The surface that this binder covers is built mainly from two helical stretches of an anti-sigma factor from Nocardioidaceae. One mixes acidic side chains with leucine and isoleucine, while the other is largely nonpolar, with methionine, leucine, isoleucine and alanine. An arginine from a strand completes the site.

The target sequence, which may be one domain of the protein, is: MTNTGPKGLPEGASADVSWPPNSTVITVPAHPDFVASIRSVARSAAVLADLSLDDVEELQIGVDEAAALLLPLVDTEGTWLRARFEIDPGGVVITLDLVARDGARLDRSGLAWMMLTAIDPDVAVTEDGAFVAITIVRRRTTT

The starting design is a helical minibinder of 68 residues: MSKERIIRFARKVFRKFRRQHPDPGGDPESIEEFFKEVVDKLFRGLSEDEVEELAREVMEEMEKEMER

Predicted starting complex, target first:
Amino acid sequence: MTNTGPKGLPEGASADVSWPPNSTVITVPAHPDFVASIRSVARSAAVLADLSLDDVEELQIGVDEAAALLLPLVDTEGTWLRARFEIDPGGVVITLDLVARDGARLDRSGLAWMMLTAIDPDVAVTEDGAFVAITIVRRRTTT
Amino acid sequence: MSKERIIRFARKVFRKFRRQHPDPGGDPESIEEFFKEVVDKLFRGLSEDEVEELAREVMEEMEKEMER
């Protein structure tokens, strides 16, 4: 039985908010134990986009590595990790984001970043104040 | 993920590592530890002995490619 996270939903979760079509958003506590939920949705999204088994598995790895880069940035206060999945024929765009503590910086020097860029050489990072986001894109490579 | 798929993905990661770090010859122990970390992340249910064996197999395949 699934309950809401330790705190209420983030602001802007109103049911009448205009969401982009073909997107799914999941919000979990910013804690390693909840990354598996995001990984599960990533698998479903990749299957819906008709990606190969290799692509599905690599996207799941990408979610793990993106979370590994983002989670150390949070403070000891409760915060949320959000994942957005945009699905269209032949592709998936996955964006993970959170609000980082003051002075925290994304670590691009380690294994997590290297694995992520192997999955998506064009992986994008957005940093706007304390907001940090990582966007992964996977398209089918065959025509 | 099967053993062959792990090896294939680890090779892709290693090629990217080499491009970003084009120093002549890597320290073999550092390269082995790198591959152990990749294998461990991909197979969470393996014992340390199994991780070391797979990492060694990836290193051997990469060394064969580097000799070309």

All structures and outcomes here are computed by a structure prediction model, not measured, and real binding may differ. Each round applies one or more swaps to the current lead, which is at first the starting design.

Round 1 combines Q20F in the binder's first helix with K41M in its second, and predicted binding is reduced. Both swaps trade a polar side chain for a nonpolar one. Neither the start nor the variant can be placed reliably on the target, so contacts offer no explanation, and the swaps are dropped.

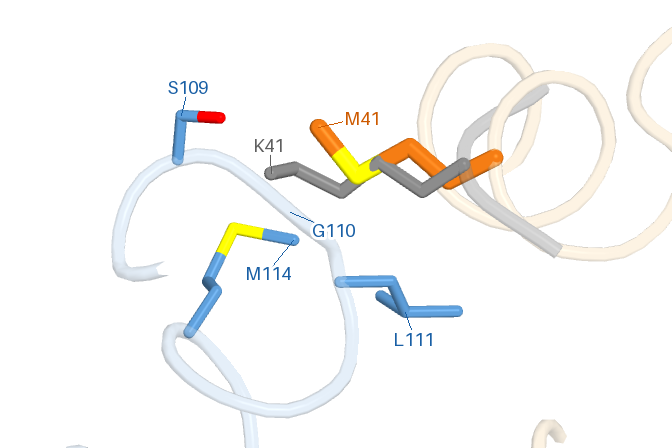
K41M, with the old binder laid onto the new pose, shows the old side chain in gray, the new one in orange and target Ser109, Gly110, Leu111 and Met114 in blue. Throughout, dashed lines are the polar contacts of just the one model drawn; only those that persist from model to model count as bonds in the text.

Round 2 makes K16L in the first helix, leaving predicted binding essentially unchanged. Leucine removes a positive charge and adds a branched hydrocarbon, but the binder's position remains uncertain. The starting design stays the current lead.

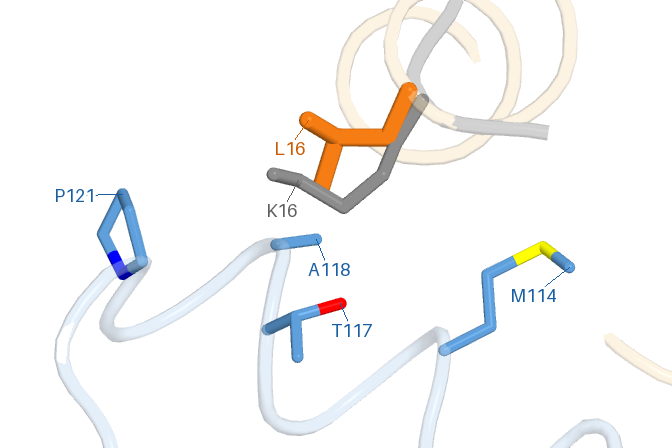
K16L is shown with target Met114, Thr117, Ala118 and Pro121.

In round 3, R5D and F9W in the first helix accompany K41R in the second. Predicted affinity falls. The swaps reverse a charge, enlarge a ring and exchange one basic group for another. With no dependable pose their effects cannot be separated, and none is kept.

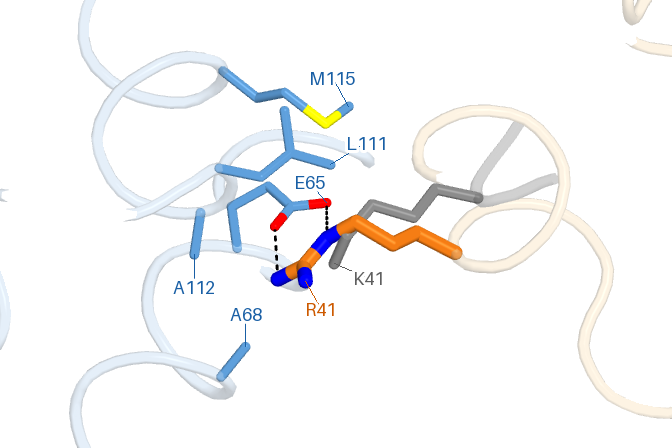
K41R appears with target Glu65, Ala68, Leu111, Ala112 and Met115.

Round 4 tries V38I in the second helix, and predicted binding stays about the same. The side chain grows by one carbon, the model still settles on no clear arrangement of the two proteins, and valine is retained.

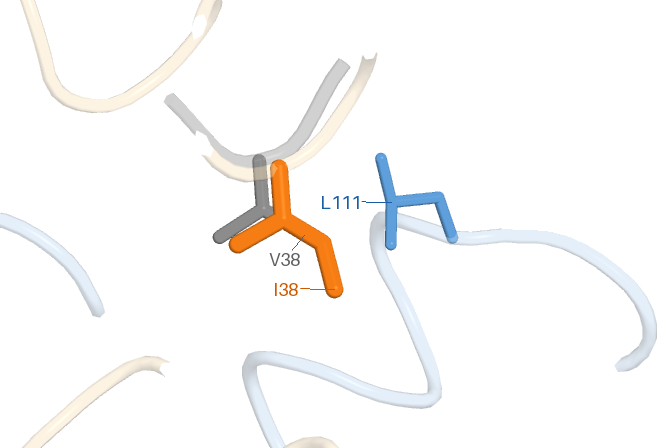
V38I is shown beside target Leu111.

Round 5 makes F9Y alone, and the variant is expected to be a weaker binder. Tyrosine adds a hydroxyl that would be costly to bury without a hydrogen-bond partner, although the placement is too uncertain to say that this happens here. Phenylalanine stays.

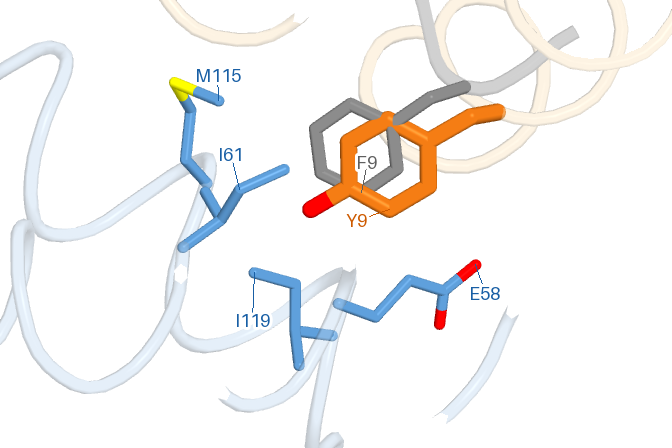
F9Y is drawn with target Glu58, Ile61, Met115 and Ile119.

Round 6 brings together K3L in the first helix, H21N in the following loop and K41R in the second helix. Predicted affinity rises, and the binder now takes up a well-defined position. Its Arg41 forms a salt bridge with target Glu65 and lies against target Leu111 and Met115. Arginine suits such a boundary, since its charged tip can pair with a carboxylate while its stem covers nonpolar surface.

The binder's Leu3 and Asn21 make no lasting contact with the target. Even so, Arg41 cannot take sole credit, because three swaps arrive together and K41R is also part of the losing combination in round 3. All three pass into the current lead.

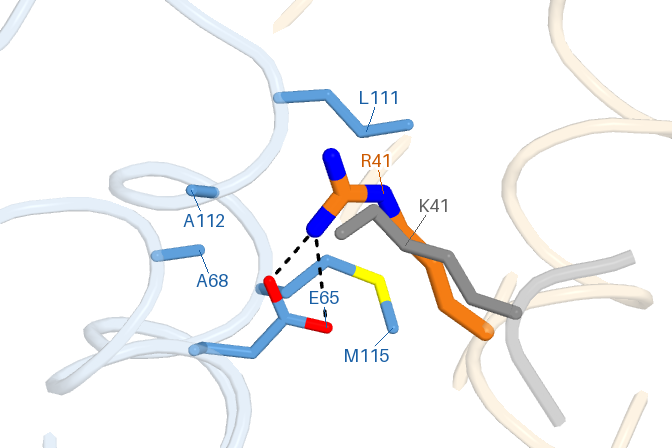
K41R is seen among target Glu65, Ala68, Leu111, Ala112 and Met115.

Round 7 pairs K16I in the first helix with L42I in the second, and predicted binding is improved. The binder's Ile16 touches target Met114, Thr117 and Ala118, just as lysine does, but plausibly fits this mostly nonpolar patch better for carrying no charge. At binder position 42, contact shifts from target Met115 to Ile61.

The first helix also adjusts. Binder Phe9 leaves target Ala118 and gains Ile61, binder Arg5 reaches target Leu53, and binder Lys12 forms a salt bridge with target Glu58. The benefit may come from this wider engagement of the acidic stretch. Neither swap is isolated, and both are carried forward.

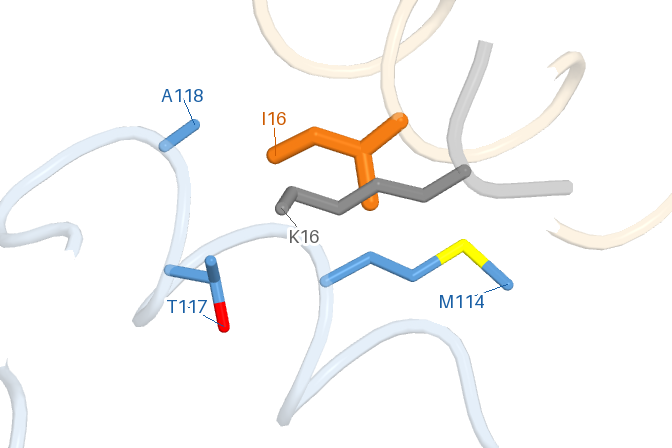
K16I is shown with target Met114, Thr117 and Ala118.

Round 8 changes two loop positions with P24K and G45Y, giving what is expected to be a stronger binder. Neither position holds a steady contact with the target before or after, and binder Gln20 loses touch with target Met114. Replacing proline and glycine could alter the preferred shapes of the loops, but the contacts do not explain the gain. The variant becomes the current lead.

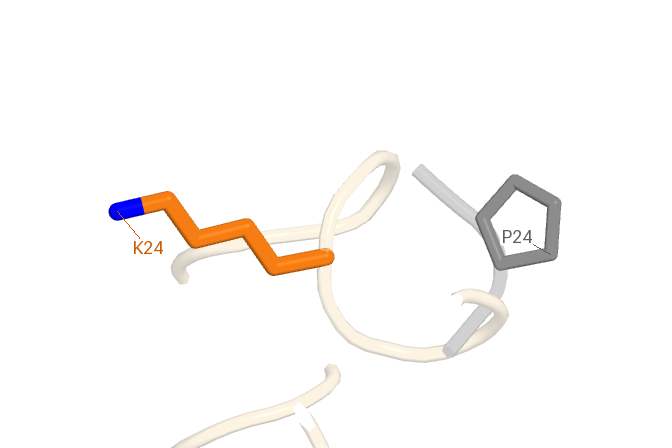
P24K is shown with the old binder laid onto the new pose and no target residue near enough to draw.

With P28K in round 9, predicted affinity falls. Neither residue engages the target from this position in the second helix. Proline often suits the beginning of a helix, so the cost may lie in the binder's own fold. The proline is kept.

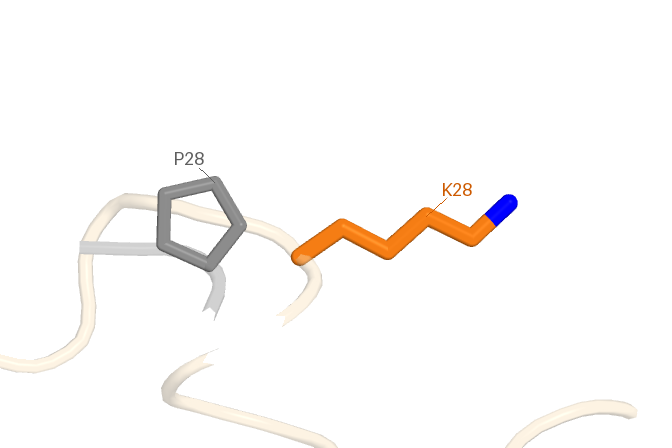
P28K is shown with no target residue close enough to draw.

Round 10 makes V39L, also in the second helix, and predicted binding is reduced. Neither valine nor leucine rests on the target, but binder Met1 loses its contact with target Ile61. The larger side chain may shift the binder's internal packing, and the swap is discarded.

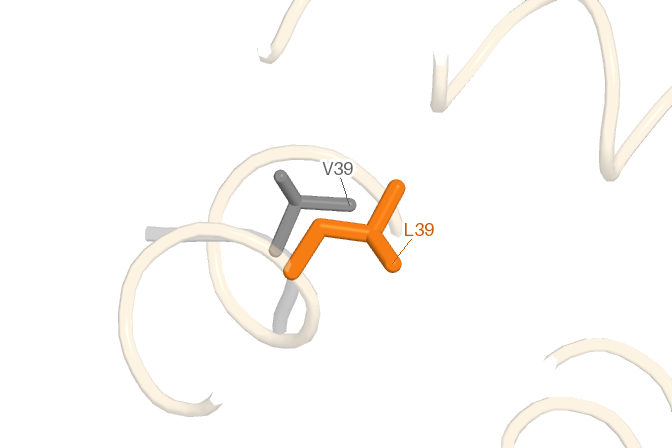
V39L appears with no target residue in drawing range.

Round 11 applies V38I to the current lead, with no appreciable change in predicted binding. Valine and isoleucine both lean on target Leu111, which suggests that either branched side chain serves and that the extra carbon adds little. Valine remains.

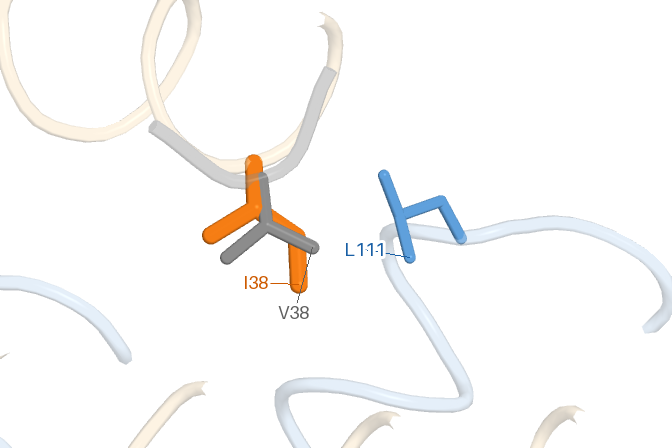
V38I is drawn next to target Leu111.

Round 12 reverses a charge in the first helix with R8E, and the result is expected to be a weaker binder. The binder's Arg8 forms a salt bridge with target Asp54, whereas glutamate finds no steady partner and would tend to be repelled there. Binder Met1 also parts from target Ile61, and binder Ile16 from target Thr117. The lost charge pairing is the likely cause, and arginine stays.

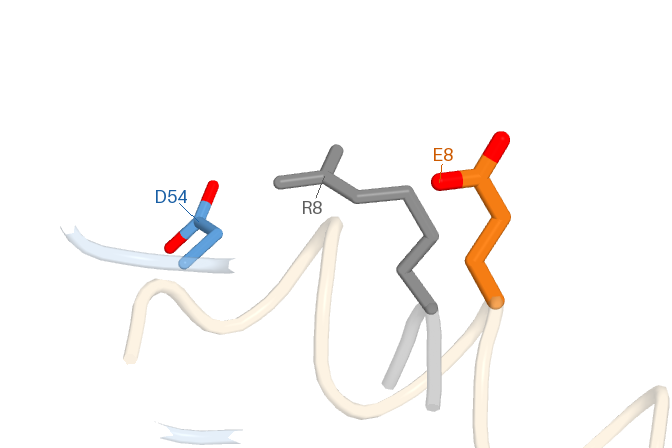
R8E is shown with target Asp54.

Round 13 makes F9L, and predicted affinity falls sharply. The binder's Phe9 spans both helical stretches of the target, touching Glu58 and Ile61 on one side and Met115 and Ile119 on the other. Leucine reaches only target Ala118 and Ile119, apparently being too small to bridge the site as the ring does.

The disturbance spreads. Binder Arg41 comes off target Met115, and binder Met1 and Ile42 both lose target Ile61. New contacts from binder Met1 to target Asp54 and Glu58, and a backbone hydrogen bond between binder Ser2 and that aspartate, do not compensate. The swap is rejected.

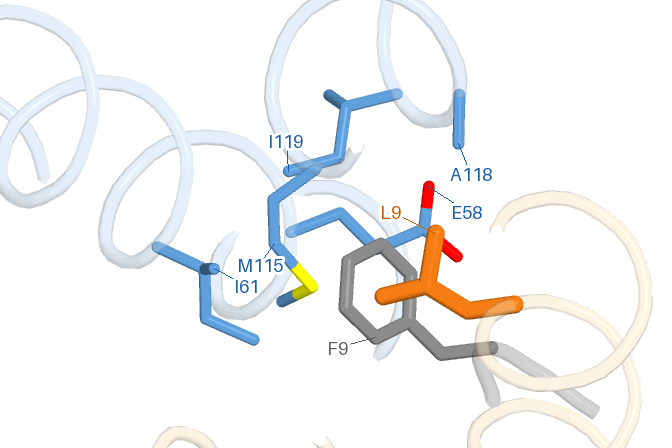
F9L is shown among target Glu58, Ile61, Met115, Ala118 and Ile119.

In round 14, F9L comes with M66L in the third helix, and predicted binding is greatly reduced. Binder position 66 stays clear of the target, while Leu9 again meets only target Ala118 and Ile119. Binder Lys12 loses its hydrogen bond to the backbone of target Ala118, and binder Met1 and Val38 lose packing, although its Ser2, Phe34 and Tyr45 gain contacts. Given round 13, the missing ring is probably explanation enough. Neither swap is kept.

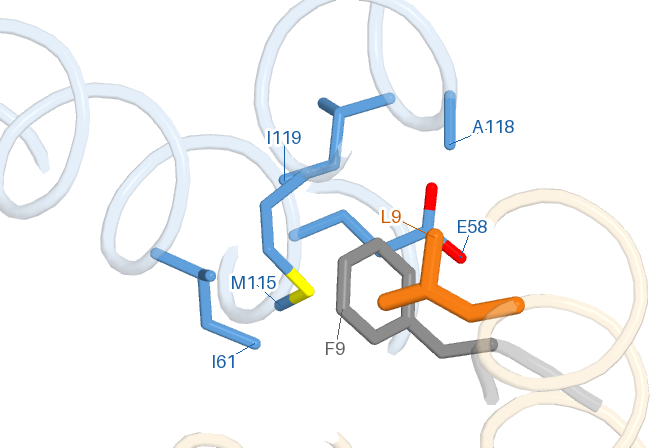
F9L appears with target Glu58, Ile61, Met115, Ala118 and Ile119.

Round 15 introduces F9K and V13E in the first helix. This variant is expected to be a much weaker binder, and it can no longer be positioned with confidence. In the current lead, Val13 sits a turn from Phe9 and covers target Met114 and Met115. Burying charges at these largely nonpolar sites would probably be expensive, though the share of each swap is unknown. Both are dropped.

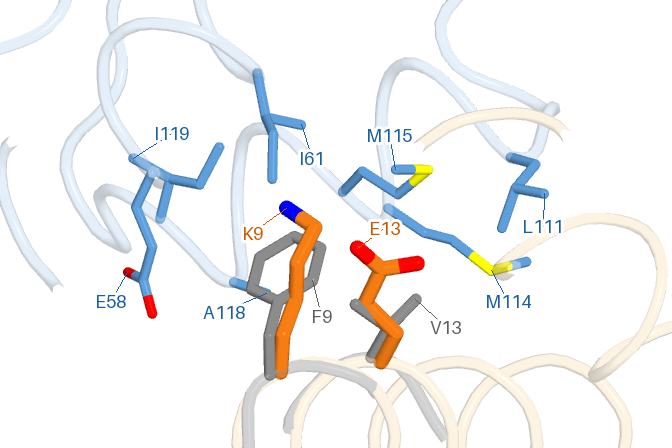
V13E and F9K, with the variant laid onto the earlier design's pose, are shown with target Glu58, Ile61, Leu111, Met114, Met115, Ala118 and Ile119.

Round 16 combines F17H in the first helix with R41Y in the second. Predicted affinity falls steeply, and again no reliable pose remains. Histidine is more polar than the binder's Phe17, which rests on target Met114, and tyrosine cannot reproduce the salt bridge from binder Arg41 to target Glu65. Either loss or both could be responsible, and the current lead stands.

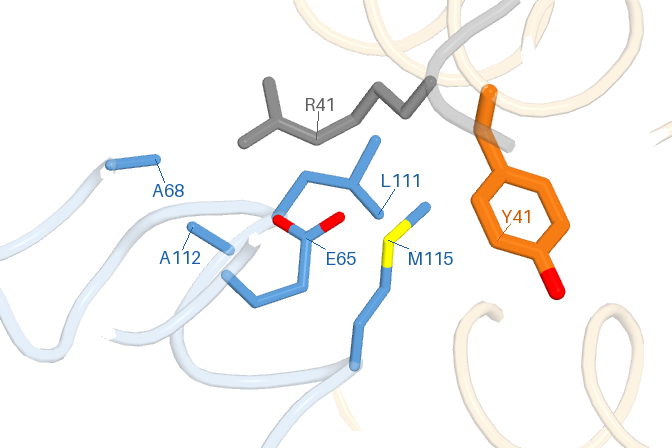
R41Y is drawn with target Glu65, Ala68, Leu111, Ala112 and Met115.

Round 17 makes E37R and V39L in the second helix and M62I in the third, and predicted binding is reduced. Binder residue 37 touches target Leu111 with either charge, while positions 39 and 62 stay off the interface. Binder Phe34 moves from target Leu111 to Met114, and binder Met1 loses target Ile61. That last loss also follows V39L alone, so the charge reversal need not be at fault. All three swaps are set aside.

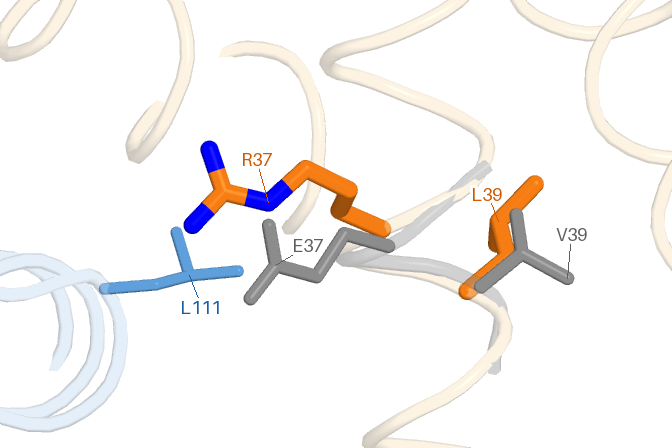
E37R and V39L are shown with target Leu111.

Round 18 makes D40A in the second helix, and predicted affinity rises. Neither side chain has a persistent target contact, so the reason is probably indirect. Alanine favors a helix more than aspartate does, and the swap removes a negative charge beside binder Arg41, which faces an acidic part of the target. It joins the current lead.

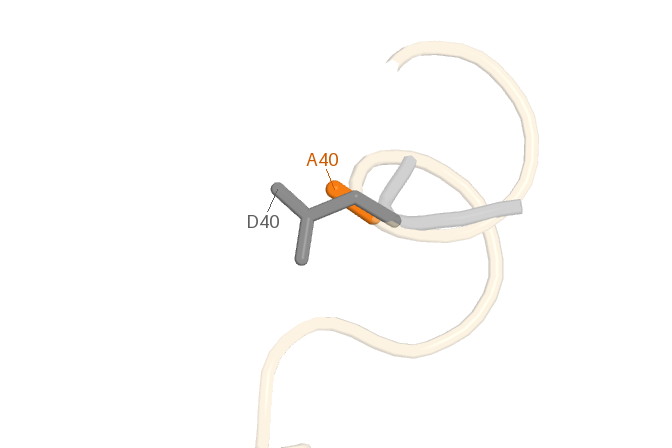
D40A is shown with no target residue near enough to include.

Round 19 tries F9L in this new background, and predicted binding is reduced, though less severely than in rounds 13 and 14. Leucine once more touches only target Ala118 and Ile119. The salt bridges from binder Arg8 to target Asp54 and from binder Lys12 to target Glu58 disappear, as does the contact of binder Arg5 with target Leu53. New contacts by the binder's Met1, Val38 and Arg44 do not make up the difference, and phenylalanine is retained.

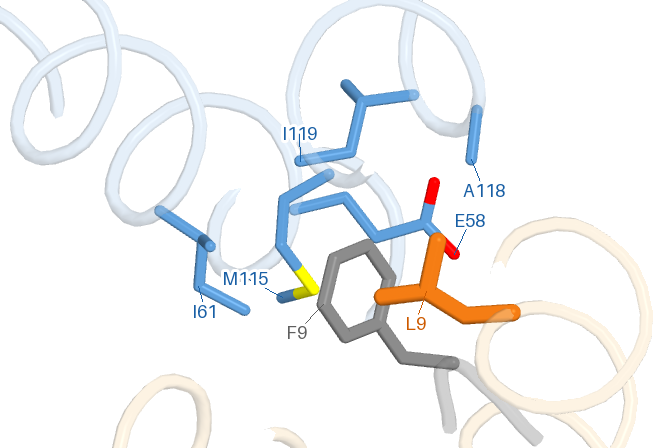
F9L is drawn beside target Glu58, Ile61, Met115, Ala118 and Ile119.

The best design overall is that of round 18, which carries K3L, K16I, H21N, P24K, D40A, K41R, L42I and G45Y. It has a confidently modelled interface and is expected to be a much stronger binder than the start.

Its sequence is: MSLERIIRFARKVFRIFRRQNPDKGGDPESIEEFFKEVVARIFRYLSEDEVEELAREVMEEMEKEMER

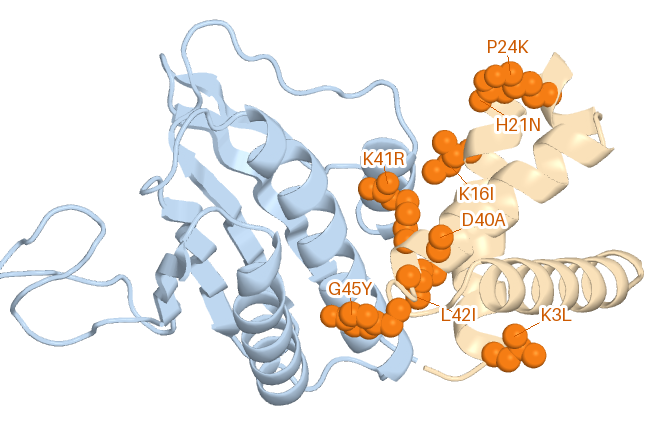
The whole final complex has the target in pale blue, the binder in pale orange and the side chains that differ from the start as orange spheres.

Against this target, the predictions favor a nonpolar center carried by the binder's first two helices. Phenylalanine at binder position 9 has the clearest support, reaching from target Glu58 and Ile61 across to Met115 and Ile119. Further along the helix, binder Val13, Ile16 and Phe17 gather around target Met114. From the second helix, binder Phe34, Glu37 and Val38 cover target Leu111, with isoleucine serving about as well at 38. Binder Ile42 and Met1 meet target Ile61.

Around that center, the predictions favor long, positively charged side chains opposite the target's acids. Binder Arg5 pairs with target Asp54 and Glu57, binder Arg8 with target Asp54, and binder Arg41 with target Glu65. Binder Lys12 pairs with target Glu58, despite the like charge of target Arg138 nearby. Of these pairings, only that of Arg8 is tested by a single swap.

Away from the interface, predicted binding is better with proline at binder position 28, valine at 39 and alanine at 40 than with the alternatives tried. The changes to avoid, by the same predictions, are shrinking the ring at 9 to leucine, placing an acid at 8, putting charges at 9 and 13 together, and giving up the binder's Phe17 and Arg41 together.